Designing a minibinder for a TfoX/Sxy family protein

The target is a TfoX/Sxy family protein from a Myxococcales bacterium.

Target sequence: MAYDEKLAARIRKLLSASQLLGAQQVEEKRVMGKLAFMVNGSMCCSVSEDSLLIRVHPEEREALLSQPHVSAMQMGKRTMRGFVRIAPPAYRSVAALRQWLERGINAGAK

Starting binder sequence: SKKLKKKFEKLLEKLYDLVEELLEKDGEKFVKAFDAAEYFTKQHKKKLSSKEKKKHIKFIEKFLKNQ

In silico complex, binder last:
Amino acid sequence: MAYDEKLAARIRKLLSASQLLGAQQVEEKRVMGKLAFMVNGSMCCSVSEDSLLIRVHPEEREALLSQPHVSAMQMGKRTMRGFVRIAPPAYRSVAALRQWLERGINAGAK
Amino acid sequence: SKKLKKKFEKLLEKLYDLVEELLEKDGEKFVKAFDAAEYFTKQHKKKLSSKEKKKHIKFIEKFLKNQ
């Protein structure tokens, strides 16, 4: 029912201030206790109660999963290869969160 | 019933297909389909009454037709 509002605020601030990310249009979509951040019409990330879903290039996924606090996104028996789920230690610092957001924007860019 | 369980599973697979299709096609529709897929995946794992399964089946069928 609830998403991490403090994390959402951190993401909002970084996306609104970042000329380095190439973000032109940012929209927030609230669905069933989650908050998705749409960048230029593509999902960049989604904030849950205790984790952050990040869009990634599928070819990066295996390397990213080798990092601590990064896990696969499962949906039933399917793996969503365009995403990873990260726990709070992975995005604690501003620099770490910014890097994840850049990855999410770049993976969704056309 | 076992017939309802199989129908629920089949509809979930169609919902997953839609999610994968929408990822690059329509971001707004993707987010809604993705959220529905996560929700009904969790519901499918629960022990549900036939009444509850029928309600979920009806919702998913309507959702898929409105795409």

All structures and effects described here are computed predictions about the interface, not measurements.

Q: In the binder's first helix, Tyr16 rests against the target's Met75 and Arg78. What does Y16W do?

A: It is predicted to weaken binding, so the starting design remains the template. Tryptophan keeps both contacts and adds target Met80, but the binder's second helix loses contacts with target Met73 and Met75. The larger ring may disturb how that helix sits.

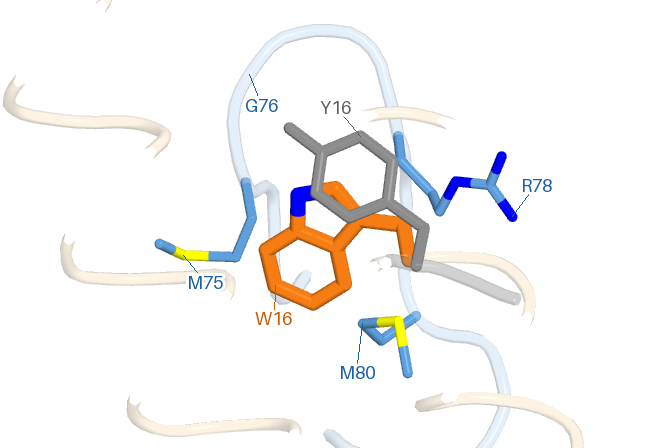
Y16W, with the old side chain in gray, the new one in orange, and target Met75, Gly76, Arg78 and Met80 in blue. Throughout, dashed lines are the polar contacts of just the one model drawn; the discussion ignores those that don't recur across predictions.

Q: Binder Lys42, in the second helix, has no lasting contact with the target. What about K42E?

A: Predicted binding strengthens, and this becomes the template. Glu42 has no steady partner either, though binder Glu38 now reaches target Met75. Direct contacts explain little here; a negative charge may suit a target face rich in lysine and arginine.

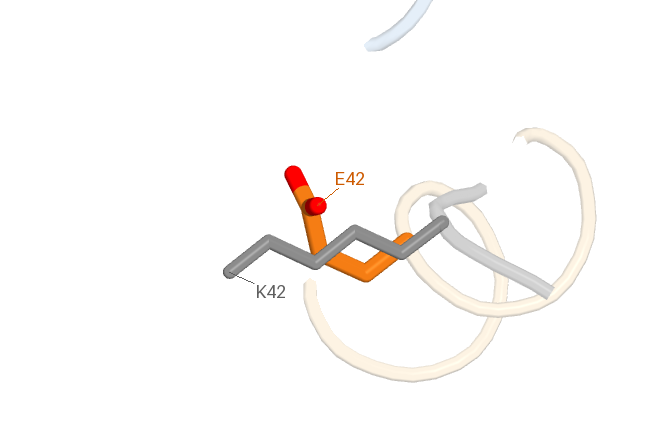
K42E, with no target residue near enough to draw.

Q: Binder Glu38, in the second helix, forms salt bridges with target Lys34 and Arg85 and touches Met73 and Met75. How does E38M fare?

A: Predicted binding is essentially unchanged, and the template stays. Methionine lies against target Met32 and Met75, so nonpolar contact may make up for the lost bridges.

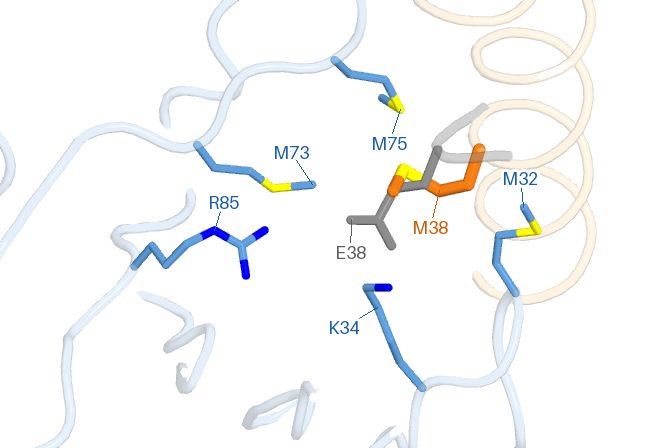
E38M beside target Met32, Lys34, Met73, Met75 and Arg85.

Q: The second helix's Phe34 sits among target Met43, Leu53, Met73 and Met75. What follows from F34W?

A: The substitution is predicted to strengthen binding and joins the template. Tryptophan gives up Met75 but keeps the others and reaches target Val31, Lys34 and Ser46. Its broader ring probably fills this largely nonpolar patch on the target's strands more completely.

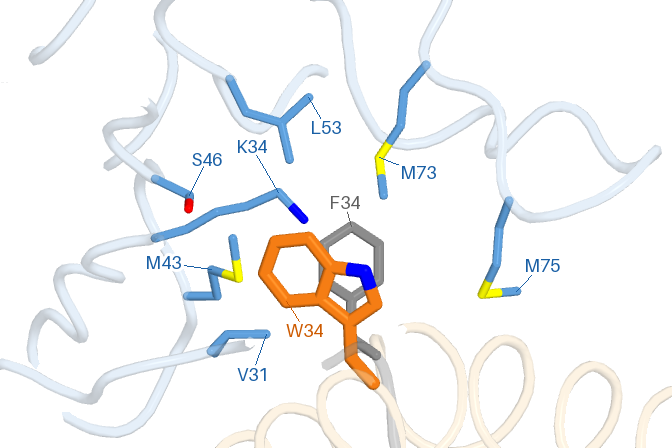
F34W among target Val31, Lys34, Met43, Ser46, Leu53, Met73 and Met75.

Q: Binder Glu13, in the first helix, pairs with target Arg78. In the second, Trp34 fills its patch, Ala37 grazes target Met75, and Glu38 meets target Met32 and Lys34. What does E13P+W34R+A37G+E38F do?

A: Predicted binding weakens sharply, and the set is dropped. The binder can no longer be placed reliably. Proline and glycine tend to destabilize helices, and arginine brings charge into a greasy site, but no single cause is isolated.

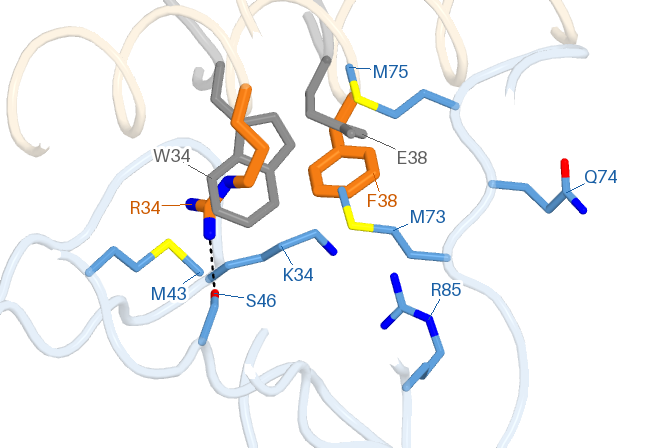
W34R and E38F near target Lys34, Met43, Met73, Met75 and Arg85.

Q: Late in the binder's first helix, Leu23 contacts target Arg55 and Phe83, and Glu24 pairs with Arg55. In the second, Glu28 pairs with target Lys29 and Trp34 occupies its patch. What about L23A+E24P+E28S+W34F?

A: This is predicted to weaken binding and is not kept. The binder shifts: Ala23 and Pro24 have no steady contacts, Ser28 only brushes the target, and binder Asp26 takes over the Arg55 bridge. Phe34 still finds nonpolar partners, which apparently do not offset the losses.

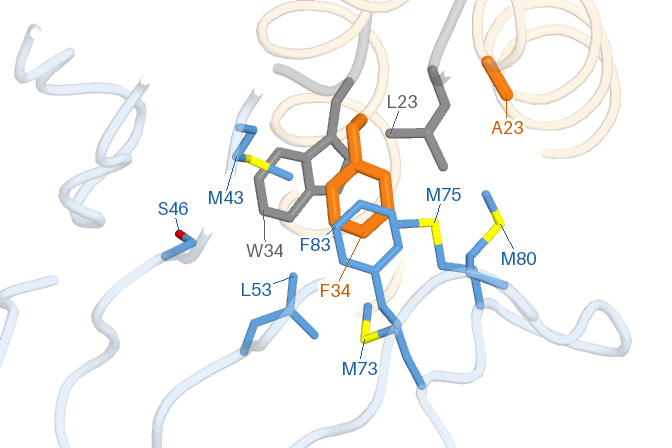
W34F and L23A with target Met43, Leu53, Met73, Met75, Met80 and Phe83.

Q: Binder Leu23 lies against target Arg55 and Phe83, and its backbone hydrogen-bonds to Arg55. What does L23M change?

A: Weaker binding is predicted, so leucine stays. Methionine keeps the hydrogen bond and Phe83 but trades close packing with Arg55 for target Gly82. Leucine's branched shape may fit better.

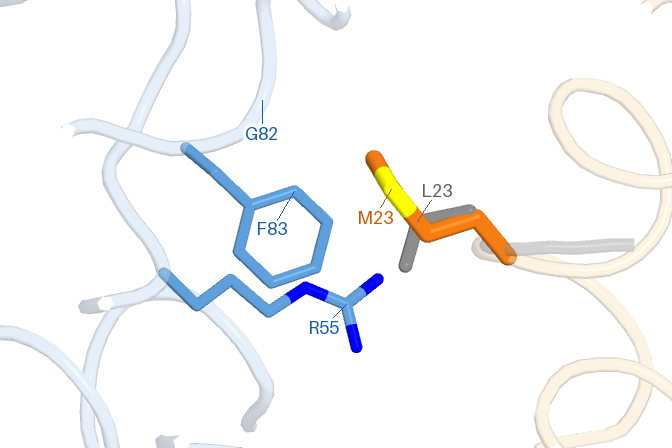
L23M beside target Arg55, Gly82 and Phe83.

Q: In the binder's second helix, Val31 touches target Lys29 and Met38, while Asp35 touches target Val31 and hydrogen-bonds to the Met32 backbone. Lys45 and the third helix's Lys53 have no steady contacts. How does V31I+D35E+K45E+K53M fare?

A: The combination is predicted to strengthen binding and becomes the template. Ile31 adds target Val31, Glu35 loses the hydrogen bond, Glu45 skims target Gly76, and Met53 stays clear. Binder Glu20 gains a hydrogen bond to the target's Arg81 backbone. Fuller packing and less positive charge could both help, but the credit cannot be divided.

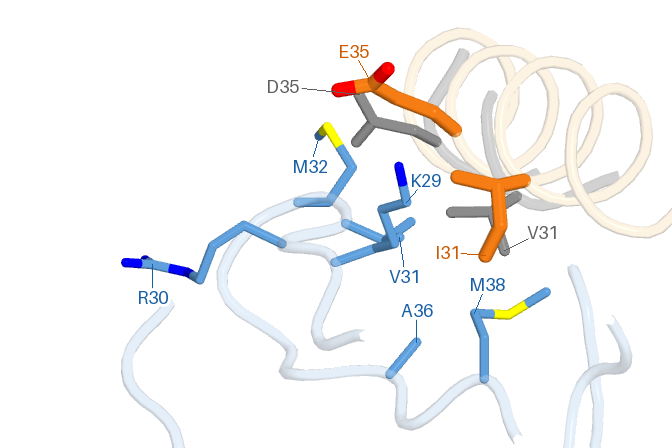
V31I and D35E near target Lys29, Val31, Met32, Ala36 and Met38.

Q: Binder Ile31, Trp34 and Glu35 all touch target Val31, and Glu42 brushes target Met32. What happens with I31V+W34F+E35D+E42K?

A: A large weakening of binding is predicted, and the template stands. Phe34 contacts only target Leu53, Met73 and Met75, and the first helix loses Met80. Asp35 regains its hydrogen bond, apparently too little to make up for the smaller side chains and restored positive charge.

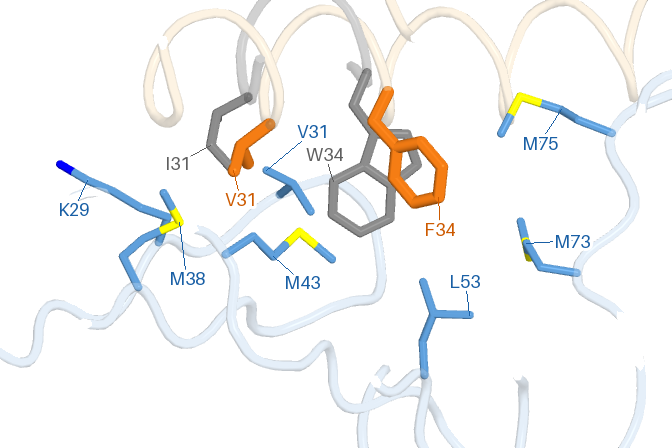
W34F and I31V with target Lys29, Val31, Met38, Met43, Leu53, Met73 and Met75.

Q: The first helix's Val19 touches target Met80 and its Glu24 pairs with target Arg55, while binder Ile31 and Trp34 cover the strands. What does V19L+E24Y+I31L+W34M do?

A: It is predicted to weaken binding and is set aside. Leu19 adds target Met75 and Leu31 keeps the same partners, but Tyr24 loses the salt bridge and Met34 retains only target Met43. Losing the broad ring is a plausible cause, though not an isolated one.

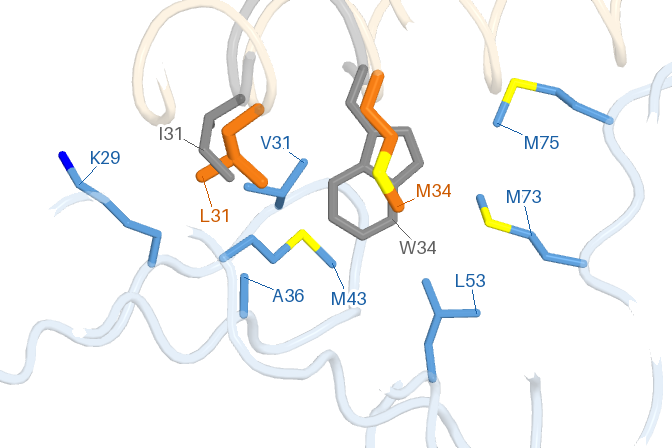
W34M and I31L near target Lys29, Val31, Met43, Leu53, Met73 and Met75.

Q: Binder Glu20, in the first helix, bridges to target Arg78 and Arg81, touches Met80 and hydrogen-bonds to the Arg81 backbone. What about E20Q?

A: Predicted binding holds level, and Glu20 stays. Glutamine keeps the packing and hydrogen bond, which suggests the charge is dispensable.

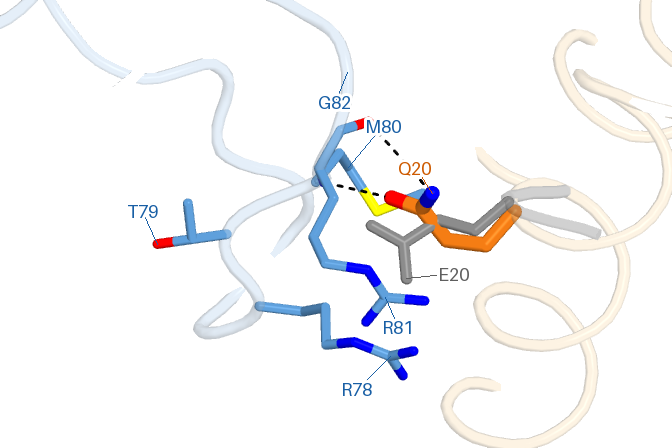
E20Q beside target Arg78, Thr79, Met80, Arg81 and Gly82.

Q: Binder Gly27, early in the second helix, only just meets target Met38 and Gly41. What is the effect of G27R?

A: The prediction is weaker binding, so glycine remains. Arginine presses against target Gly41, while binder Leu23 loses target Met43 and binder Phe30 loses target Phe83. The long side chain may push its neighbours out of place.

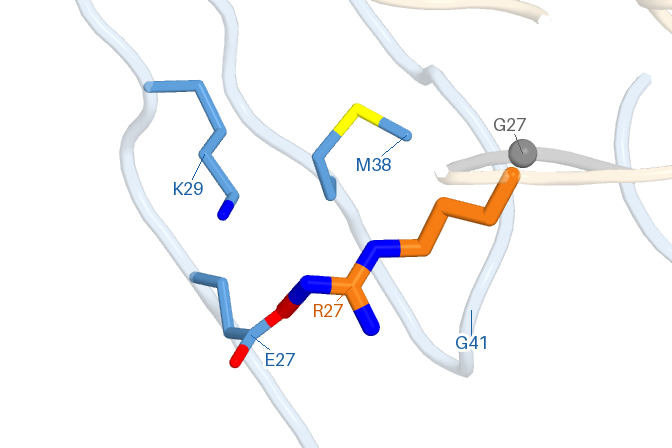
G27R near target Glu27, Lys29, Met38 and Gly41.

Q: Binder Glu13 forms a salt bridge with target Arg78. How does E13Q compare?

A: Binding is predicted to stay about the same, and the template is unchanged. Glutamine hydrogen-bonds to Arg78 instead, which seems sufficient, perhaps because binder Asp17 and Glu20 also pair with that arginine.

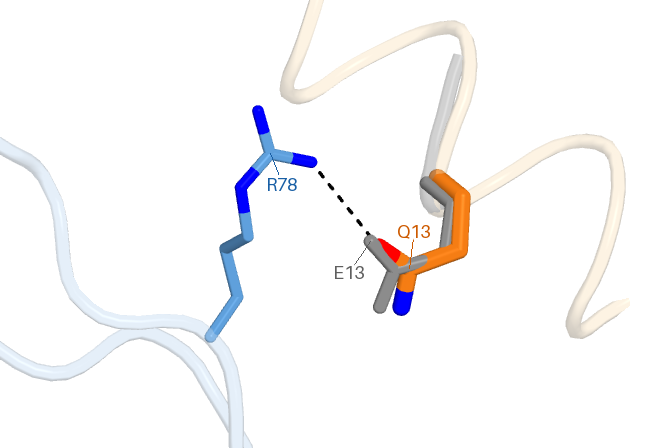
E13Q beside target Arg78.

Q: Binder Glu38 now touches target Met32 and Met75 and pairs with Lys34. What does E38S do?

A: It makes no clear difference to predicted binding and is not adopted. Serine loses the bridge and scarcely reaches either methionine. Together with E38M, this suggests the position contributes little.

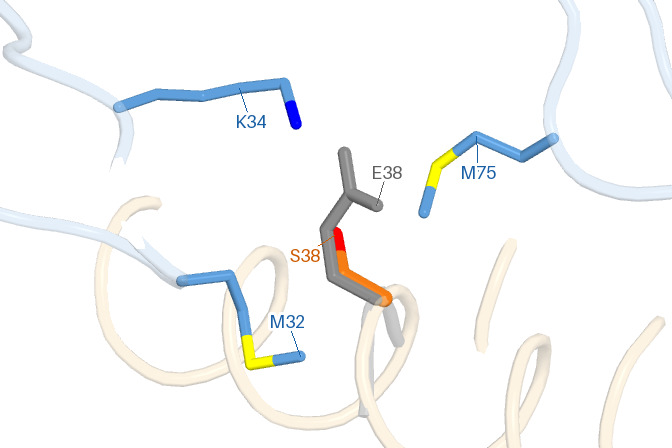
E38S near target Met32, Lys34 and Met75.

Q: Binder Glu20 engages target Arg78, Met80 and Arg81. What follows from E20S?

A: Predicted binding again holds steady, and the template is retained. Serine keeps only a faint contact with Met80, so even the backbone hydrogen bond appears optional.

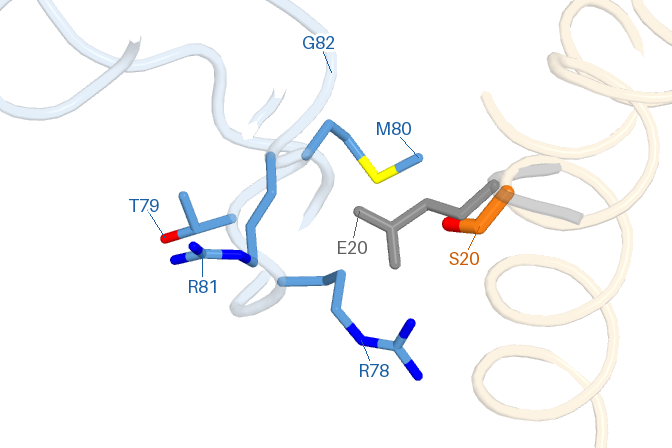
E20S with target Arg78, Thr79, Met80, Arg81 and Gly82.

Q: Binder Tyr16 and Glu20 both contact target Arg78, Gly27 skims target Met38 and Gly41, and Glu42 brushes target Met32. How does Y16T+E20Q+G27S+E42Y fare?

A: The set is predicted to weaken binding and is discarded. Thr16 keeps target Met75 and Arg78, Gln20 and Ser27 hydrogen-bond to the target's backbone, and Tyr42 has no steady partner. Binder Ile31 loses target Val31. Since E20Q alone is neutral, the cost probably involves the other substitutions.

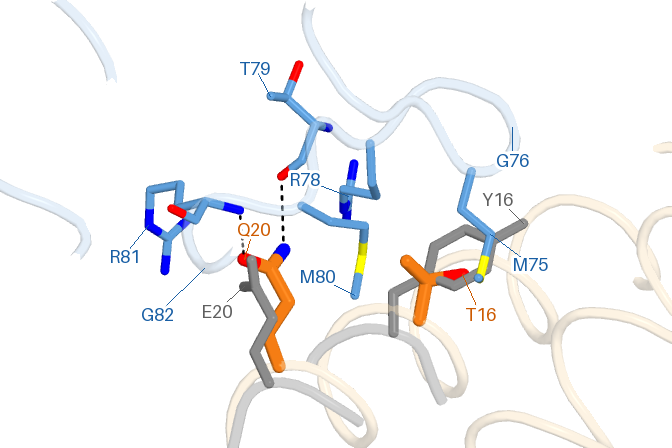
E20Q and Y16T near target Met75, Arg78, Thr79, Met80 and Arg81.

Q: Binder Leu23 now nestles against target Met43, Arg55 and Phe83. What does L23A do by itself?

A: Predicted binding weakens, and leucine is kept. Alanine retains only the backbone hydrogen bond to Arg55, and binder Glu24 loses its salt bridge there. As with methionine, the site seems to miss leucine's fit.

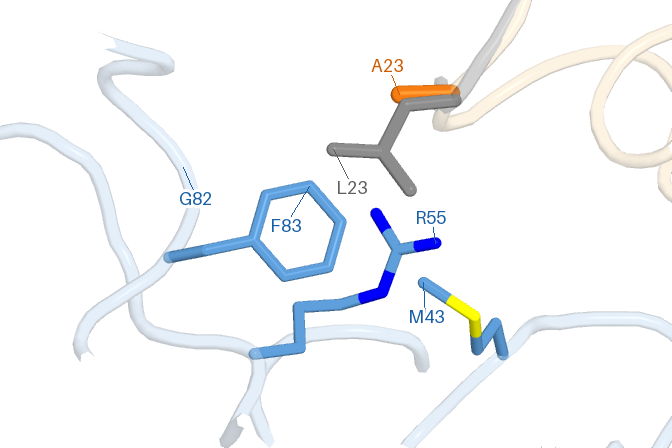
L23A beside target Met43, Arg55, Gly82 and Phe83.

Q: Binder Tyr16 touches target Met75 and Arg78, and Val19 touches target Met80. In the second helix, Glu28 lies near the like-charged target Glu27, and Phe30 rests on target Met43 and Phe83. What about Y16F+V19K+E28G+F30Y?

A: Binding is predicted to weaken greatly, and the template stays. No dependable bound arrangement emerges. Lys19 and Tyr30 put polar groups at nonpolar contacts and Gly28 may loosen the helix, but these explanations are untested.

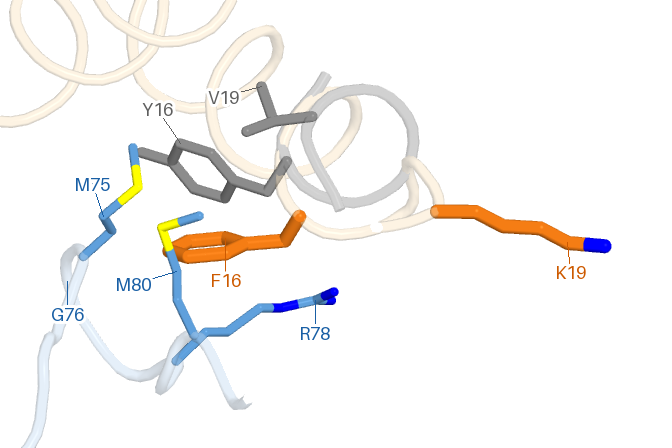
Y16F and V19K near target Met75, Gly76, Arg78 and Met80.

The best design carries V31I+F34W+D35E+K42E+K45E+K53M. It is predicted to bind far more strongly than the starting design, with a confidently modelled interface.

Final binder sequence: SKKLKKKFEKLLEKLYDLVEELLEKDGEKFIKAWEAAEYFTEQHEKKLSSKEMKKHIKFIEKFLKNQ

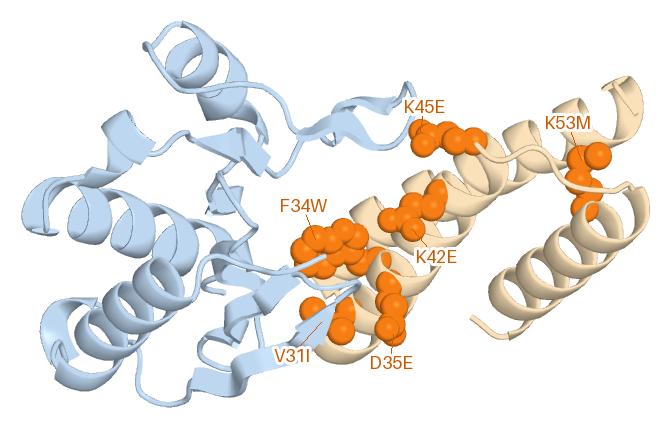
The final complex, with the target in pale blue, the binder in pale orange, and side chains that differ from the start as orange spheres.

The predictions favor a binder whose first two helices cover the target's methionine-rich strands. The clearest preferences are tryptophan at binder position 34, in the patch around target Met43, Leu53 and Met73, and leucine at 23, against target Arg55 and Phe83. Tyrosine is preferred to tryptophan at 16, and glycine to arginine at 27. Binder Val19, Phe30 and Ile31 complete the nonpolar surface and Glu24 pairs with target Arg55, though these were varied only in combinations.

Glutamate is favored over lysine at binder position 42, while the salt bridges at 13, 20 and 38 can each be given up singly with little predicted effect. The predictions argue against shrinking Leu23 or crowding position 27 and, less directly, against smaller residues at 34, charges at the nonpolar contacts, and new prolines or glycines in the helices.